Reading a nanobody interface, one replacement at a time

The target is an ADF-H domain-containing protein from flowering plants (Magnoliopsida).

Target sequence: MAMAFKMATEGMRVKQECLSSFMEMKWKKASRYVVFKIDEKSREVMVDKVGRPGDGYEGLAASLPLDDCRYAVFDFDFVTVDNCQKSKIFFITWSPTASRIRSKMLYATSKQGLRRLLEGIHYEVQATDAAEMGFDVIKERAK

Starting nanobody, numbered sequentially along the chain shown: QVQLQESGGGLVQPGGSLRLSCAASGTTVSENIMGWYRQAPGKERELVASILTSGTIFYAESVEGRFTISRDNVKNTLYLQMNSLKPEDTAMYYCRDFMTMSWGQGTQVTVSS

Predicted structure:
Amino acid sequence: MAMAFKMATEGMRVKQECLSSFMEMKWKKASRYVVFKIDEKSREVMVDKVGRPGDGYEGLAASLPLDDCRYAVFDFDFVTVDNCQKSKIFFITWSPTASRIRSKMLYATSKQGLRRLLEGIHYEVQATDAAEMGFDVIKERAK
Amino acid sequence: QVQLQESGGGLVQPGGSLRLSCAASGTTVSENIMGWYRQAPGKERELVASILTSGTIFYAESVEGRFTISRDNVKNTLYLQMNSLKPEDTAMYYCRDFMTMSWGQGTQVTVSS
């Protein structure tokens, strides 16, 4: 356990596409979300899916597998009671109950490698089911 | 491993221009995501400009239209052309290779009359 844990962490690389997709979401508003996955075979963190501009929170939720882990970033746009447009960027660790224990451990130990490249994250969320990813939860954290 | 050396800073009057250079070794500027940050006294470092491997460029709102990031692949050098400089541009300027998280030592830019 500890040896495999350590080896996975030391050997995991983050592909440049992860950072470039995030920067395009953040700076160009090219998408509302990006989903990342770990490929154990290549030992890399890579882009799994880039959301389309019309793919809001529901599209992100639909992109997350029920039986495997993911990371995601989400640009939550909202209007305050004062009619001000606000944008908050979330980093999401998706770790569903049905995912394998090995996958949960791998994503937990590999998170920092990706996270430290992603500047301008306002909030971090860990979710184990769709209810924790609900719009109301995200909106309450964005206040 | 990665070494980044900034140069080209100095004292300049408001409205003036400077060109910063970042000579790189241990990394190839055209194959990596590169950028410029600055840090004013008492403030945190902030992103000024970045360039993706595709050539896509991002600027901070405060410098857009006045600053231009570019690279010279032959010299393996990143540039920041700074025009119409203002006192609020006074800061230490740093070059960065984003994927290795490497920083240069910085070059000071001071804009004052």
């Amino acid at each position: 356990m500890a040896m495999a844990f350590k080896m996975a962490t030391e050997g995991m690389r983050v592909k440049q596409e992860c950072l470039s997709s995030f920067m395009e979401m953040k700076w160009k508003k090219a998408s509302r979300y990006v989903v990342f996955k770990i490929d154990e075979k290549s030992r890399e963190v890579m882009v799994d899916k880039v959301g389309r501009p019309g793919d809001g929170y529901e599209g992100l939720a639909a992109s997350l597998p029920l039986d495997d882990c993911r990371y995601a970033v989400f640009d939550f746009d909202f209007v305050t009671v004062d009619n001000c447009q606000k944008s908050k960027i979330f980093f999401i660790t998706w770790s569903p109950t049905a995912s394998r224990i090995r996958s949960k451990m791998l994503y937990a130990t590999s998170k920092q490698g990706l996270r430290r490249l992603l500047e301008g994250i306002h909030y971090e969320v860990q979710a184990t089911d769709a209810a924790e990813m609900g719009f109301d939860v995200i909106k309450e954290r964005a206040k | 491993q990665v070494q980044l050396q900034e140069s080209g800073g100095g004292l300049v009057q408001p409205g003036g221009s400077l060109r910063l250079s970042c000579a790189a070794s241990g990394t190839t500027v055209s194959e990596n995501i590169m950028g410029w940050y600055r840090q004013a006294p008492g403030k945190e470092r902030e992103l000024v400009a970045s360039i993706l491997t595709s050539g896509t460029i991002f600027y901070a709102e405060s410098v857009e239209g006045r600053f231009t990031i570019s690279r010279d692949n032959v010299k393996n050098t990143l540039y920041l052309q700074m025009n119409s400089l203002k006192p609020e541009d006074t800061a230490m300027y740093y070059c960065r290779d984003f994927m290795t998280m490497s920083w240069g030592q910085g070059t000071q830019v001071t804009v004052s009359s």

Everything below, structures and effects alike, is computed by a structural model: plausible, but never tested at the bench.

1. Q: Does N32->R, in CDR1 of the nanobody, compromise predicted binding relative to the incumbent, here the starting design?

A: No, it is predicted to be an improvement, and R32 is carried forward. N32 hydrogen-bonds to the target's Q16, whereas R32 only grazes that residue. Next door, the backbone of the binder's I33 gains a hydrogen bond to Q16, while M101 in CDR3 loses its contact with the target's L117. The new backbone bond may make up for the lost one, though the contacts don't settle the matter.

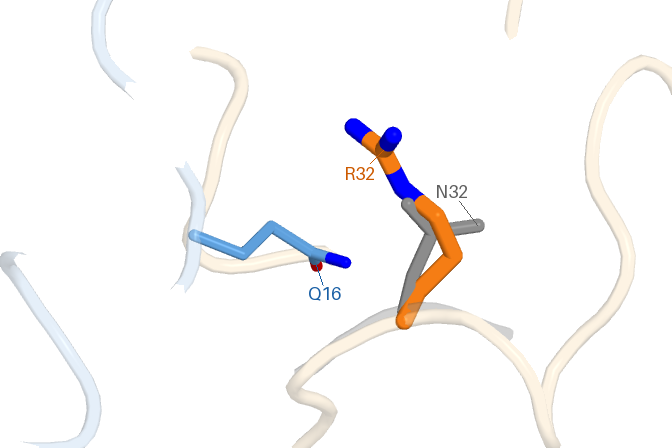
N32->R in close-up, with the old side chain in gray, the new one in orange and the target's Q16 in blue. Throughout, dashed lines are the polar contacts of just the one model drawn; the text goes by what most predictions agree on, which may be fewer bonds.

2. Q: I would appreciate it if you could let me know whether I33->L, also in CDR1, tends to improve or spoil predicted binding.

A: It tends to spoil it, by a large margin in the model, so I33 stays. In the incumbent, I33 lies against the target's L19, S20 and M23, and its backbone hydrogen-bonds to Q16. With L33 the model no longer settles on a trustworthy pose, so there are no new contacts to compare. Leucine is as large and as nonpolar as isoleucine, so neither size nor polarity explains the drop.

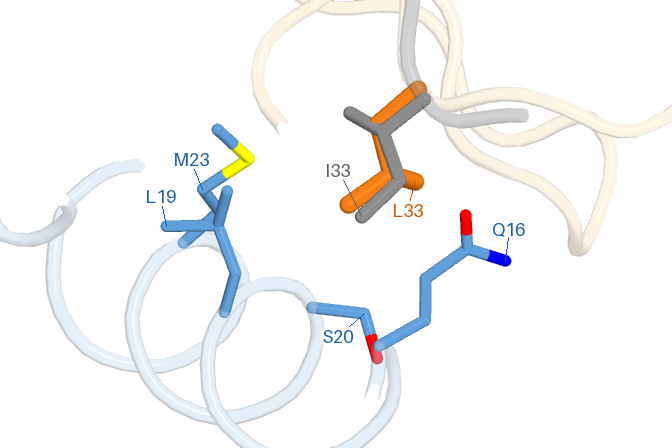
I33->L in close-up, with the target's Q16, L19, S20 and M23.

3. Q: Would you expect F58->I, in CDR2, to help this binder engage the target?

A: Yes, it should help, according to the prediction, and I58 joins R32 in the incumbent. F58 is a broad aromatic side chain resting on the target's M23, E24, W27 and K28. The smaller I58 keeps only M23 and W27, the two most nonpolar of the four, and the binder's I33 loses its contact with M23. A better ranking with fewer contacts is not something the contact list explains.

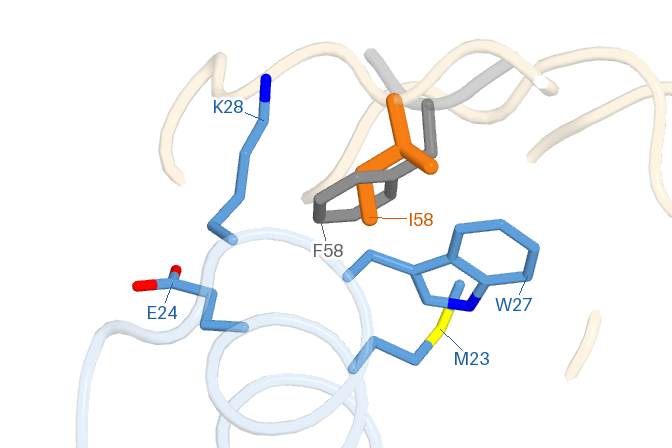
F58->I in close-up, with the target's M23, E24, W27 and K28.

4. Q: Would the S54->D mutant, changed in CDR2, be preferred over the incumbent for engaging the target?

A: No, the incumbent is predicted to bind far better, and S54 is kept. S54 is a small, neutral residue that makes only slight contact with the target's E24. The model finds no reliable pose for the D54 mutant. A likely reason is charge: aspartate and E24 are both negative, so placing them close together should be unfavorable.

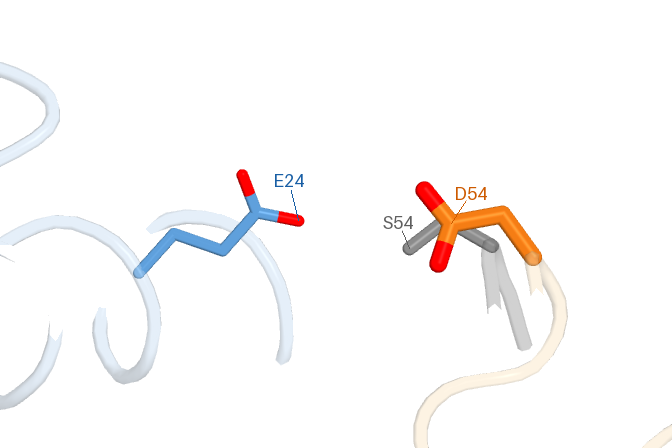
S54->D in close-up, laid onto the earlier design's pose, with the target's E24.

5. Q: Is the I58->L mutant going to bind the target worse?

A: Yes, much worse by the model's reckoning, so I58 remains. I58 touches the target's M23 and W27; L58 touches both and adds K28. What disappears is a neighboring contact, the hydrogen bond from the backbone of the binder's I57 to K28. Losing it may be part of the cost, since the side chain itself loses no partner and its size and polarity hardly change.

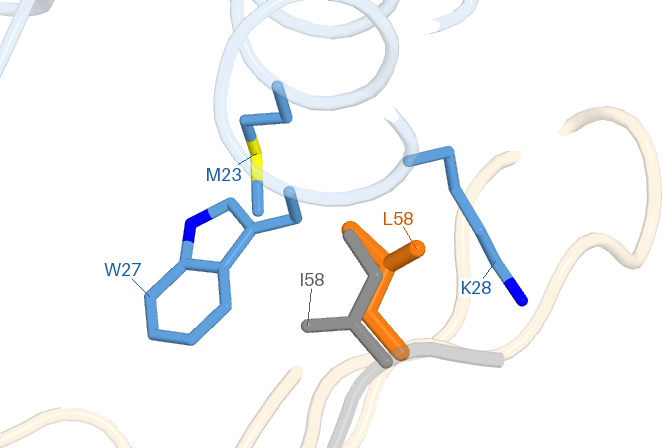
I58->L in close-up, with the target's M23, W27 and K28.

6. Q: Does F98->L, in CDR3, compromise predicted binding relative to the incumbent?

A: No, it is computed to be an improvement, and L98 is carried forward with R32 and I58. In the incumbent, F98 lies against the target's L19 and M23. The smaller, non-aromatic L98 keeps M23 and gives up L19. It remains a nonpolar side chain beside a nonpolar partner, which suits the site, but the contacts don't show why it should outrank phenylalanine.

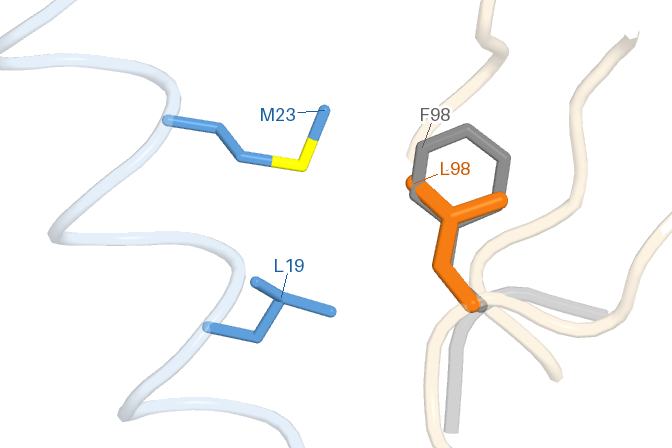
F98->L in close-up, with the target's L19 and M23.

7. Q: Could you let me know whether Y59->F, in CDR2, tends to improve or spoil predicted binding?

A: It seems to do neither: the model ranks the two about equally, and the incumbent keeps Y59. Both side chains do no more than brush the target's W27. The replacement removes a hydroxyl group and leaves the aromatic ring, so that hydroxyl probably contributes little here.

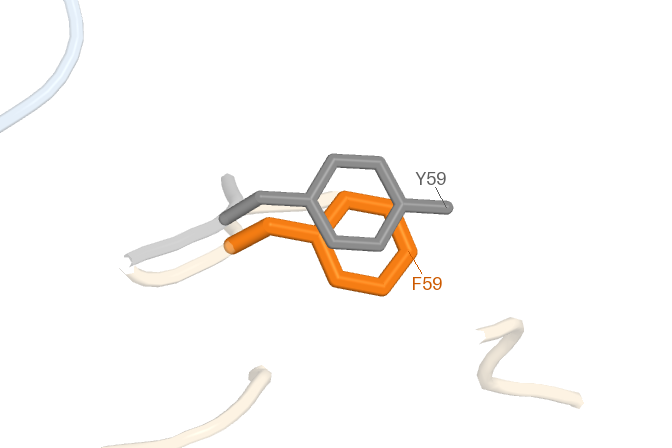
Y59->F in close-up, where no target residue is close enough to be drawn.

8. Q: Would you expect M99->I, in CDR3, to help this binder engage the target?

A: No, it is predicted to hinder engagement, and M99 stays. M99 is a long, nonpolar side chain that reaches four target residues: V14, Q16, L19 and L117. I99 reaches only Q16 and L19. The binder's M101 picks up L117, yet the mutant still ranks lower. The shorter side chain probably can't cover the same nonpolar ground.

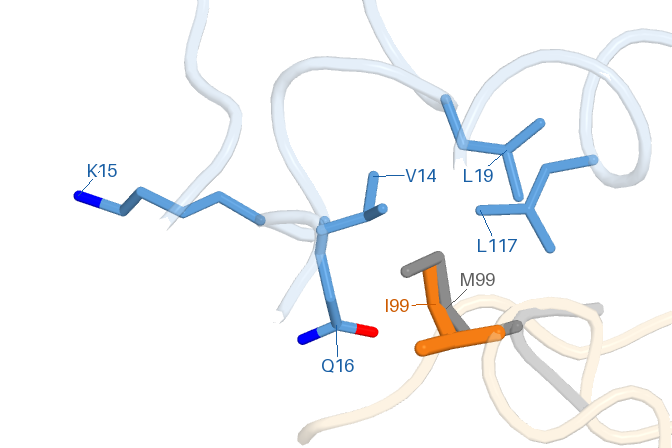
M99->I in close-up, with the target's V14, K15, Q16, L19 and L117.

9. Q: Would the M99->A mutant be preferred over the incumbent for engaging the target?

A: No, the incumbent is expected to bind far better, so M99 is kept again. Where M99 lies firmly against V14, Q16, L19 and L117 of the target, A99 loses V14 and only skims the other three. Alanine is nonpolar but very small, so the likeliest reason is lost contact area.

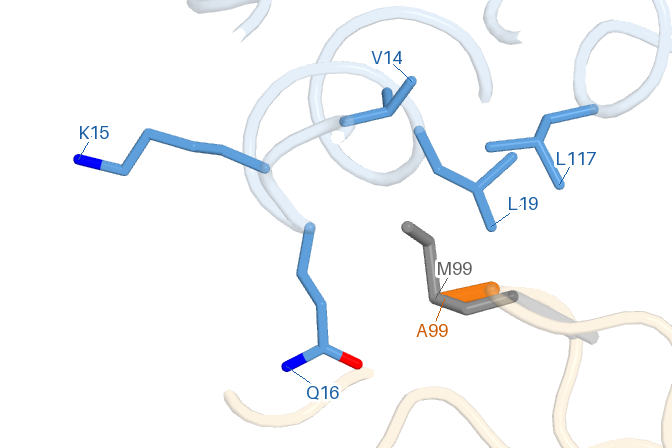
M99->A in close-up, with the target's V14, K15, Q16, L19 and L117.

10. Q: Is the I58->N mutant, changed in CDR2, going to bind the target worse?

A: Yes, worse, in the model's view, and I58 holds its place. I58 sits against the target's M23 and W27, while N58 keeps W27 and loses M23. Asparagine is polar, and it probably gains too little beside these largely nonpolar neighbors to repay the lost contact.

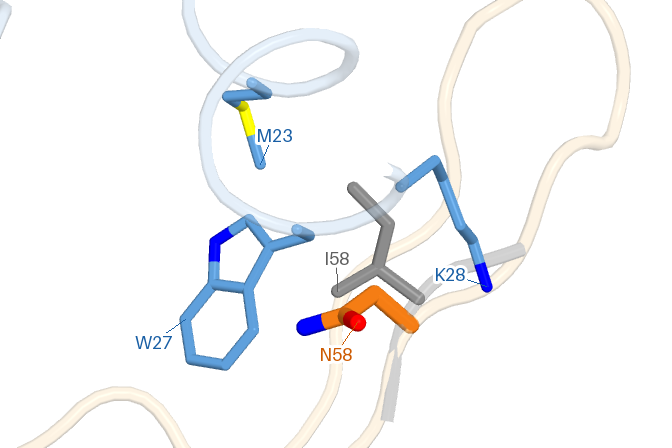
I58->N in close-up, with the target's M23, W27 and K28.

11. Q: Does I33->M, in CDR1, compromise predicted binding relative to the incumbent?

A: Yes, it compromises it badly in the prediction, and I33 stays. At the position itself nothing visible changes: both residues touch the target's Q16, L19 and S20, and both make the backbone hydrogen bond to Q16. The recorded loss is elsewhere, where the binder's framework residue Y37 gives up its hydrogen bond to the target's E119. That may contribute, but it is uncertain whether it accounts for so large a drop.

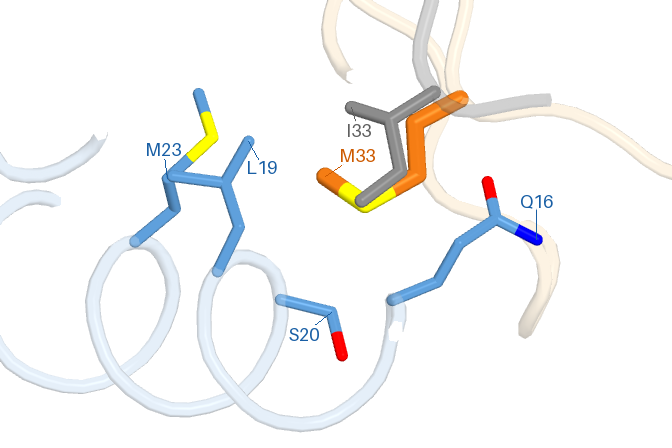
I33->M in close-up, with the target's Q16, L19, S20 and M23.

12. Q: I'd be glad to know whether S54->L, in CDR2, tends to improve or spoil predicted binding.

A: Seems to do neither; the computed ranking is about the same, and the incumbent keeps S54. S54 has a slight contact with the target's E24, and L54 has no lasting contact with the target at all. So little is lost that a level result is unsurprising. Like serine, leucine is uncharged, so it brings no like charge toward E24 as aspartate does.

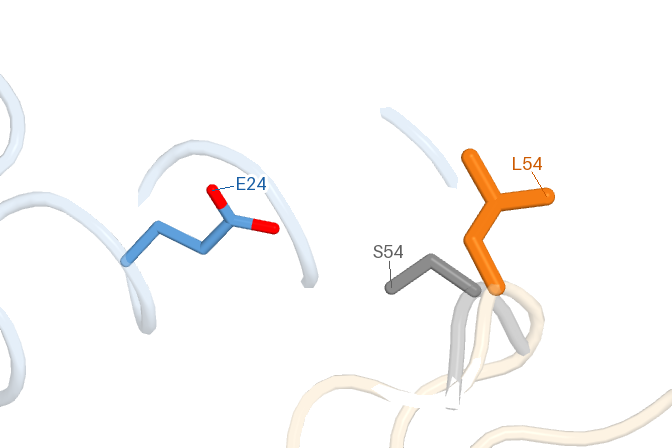
S54->L in close-up, with the target's E24.

13. Q: Would you expect I58->R, in CDR2, to help this binder engage the target?

A: No, it should hinder engagement severely, the model suggests, and I58 is retained. I58 rests on the target's M23 and W27, but with R58 no dependable pose emerges. Arginine is long and positively charged, probably a poor match for a spot where the incumbent offers a compact nonpolar side chain to nonpolar partners.

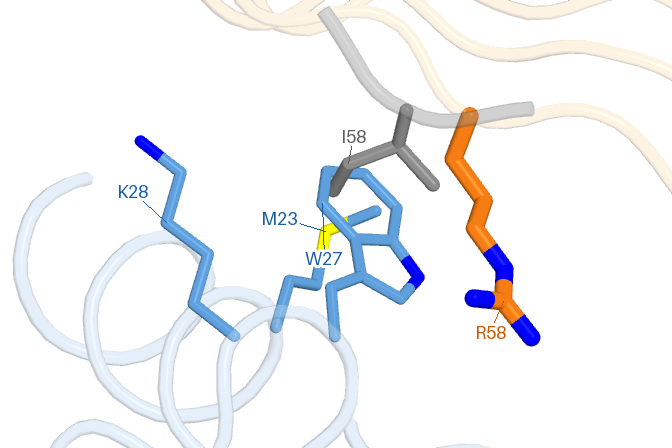
I58->R in close-up, with the target's M23, W27 and K28.

14. Q: Would the I33->L mutant be preferred over the incumbent, now that the background includes I58 and L98 as well as R32?

A: No, the incumbent is predicted to bind better, so I33 stays. This time the mutant has a readable pose, and L33 matches I33 contact for contact: Q16, L19 and S20 of the target, plus the backbone hydrogen bond to Q16. The binder's L52 loses its contact with S20, a small change that may or may not explain the lower rank.

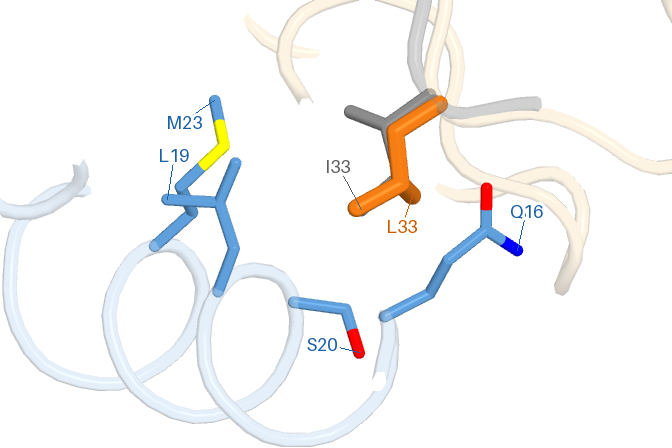
I33->L in close-up on the later background, with the target's Q16, L19, S20 and M23.

15. Q: Is the S50->R mutant, changed in CDR2, going to bind the target worse?

A: Yes, far worse as modelled, and S50 is kept. S50 is small and just meets the target's M23. No believable pose is found for R50. A long, charged side chain is probably hard to accommodate where a small one sits beside a nonpolar residue.

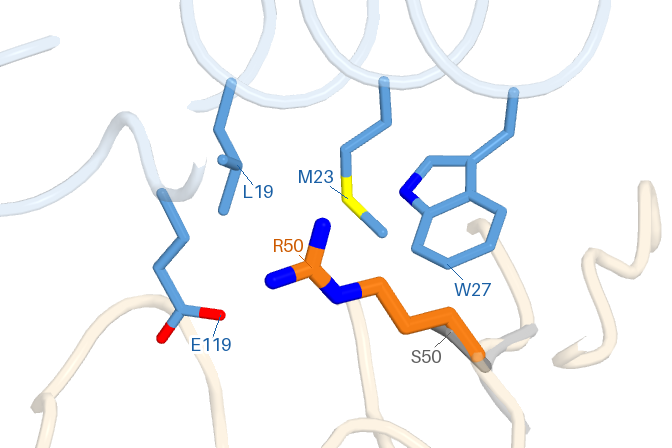
S50->R in close-up, laid onto the earlier design's pose, with the target's L19, M23, W27 and E119.

The overall best is the incumbent carrying N32->R, F58->I and F98->L, predicted to be far better than the starting design.

Final nanobody: QVQLQESGGGLVQPGGSLRLSCAASGTTVSERIMGWYRQAPGKERELVASILTSGTIIYAESVEGRFTISRDNVKNTLYLQMNSLKPEDTAMYYCRDLMTMSWGQGTQVTVSS

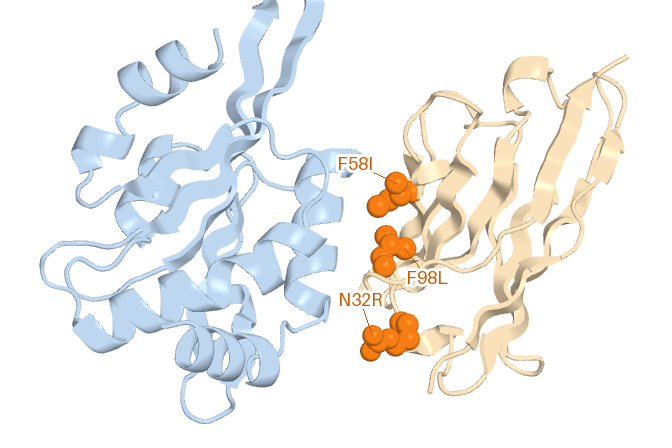
The whole final complex, with the target in pale blue, the binder in pale orange and the side chains that differ from the start as orange spheres.

What does this target want from a binder? The predictions favor a mostly nonpolar surface laid against L19, M23, W27 and L117. Position 33 favors isoleucine: leucine and methionine both rank lower, even with the same direct contacts. Position 58 also favors isoleucine, over phenylalanine, leucine, asparagine and arginine, so being nonpolar isn't enough there. Position 99 wants a long, nonpolar methionine, and shortening it costs contact. Position 98 favors leucine over phenylalanine, and position 32 arginine over asparagine, for reasons the contacts leave open.

At the edges, the model pairs the binder's R96 with the target's E119 in a salt bridge, opposite charges meeting, and Y37 hydrogen-bonds to the same residue. Neither was varied, so keeping them is a sensible default and not a tested lesson. Near E24, position 54 tolerates serine or leucine, but a negative charge is best avoided. Position 50 is best left small, judging by arginine alone. Position 59 accepts tyrosine or phenylalanine equally. Above all, counting contacts is not enough: two of the favored replacements touch fewer target residues than the side chains they replace.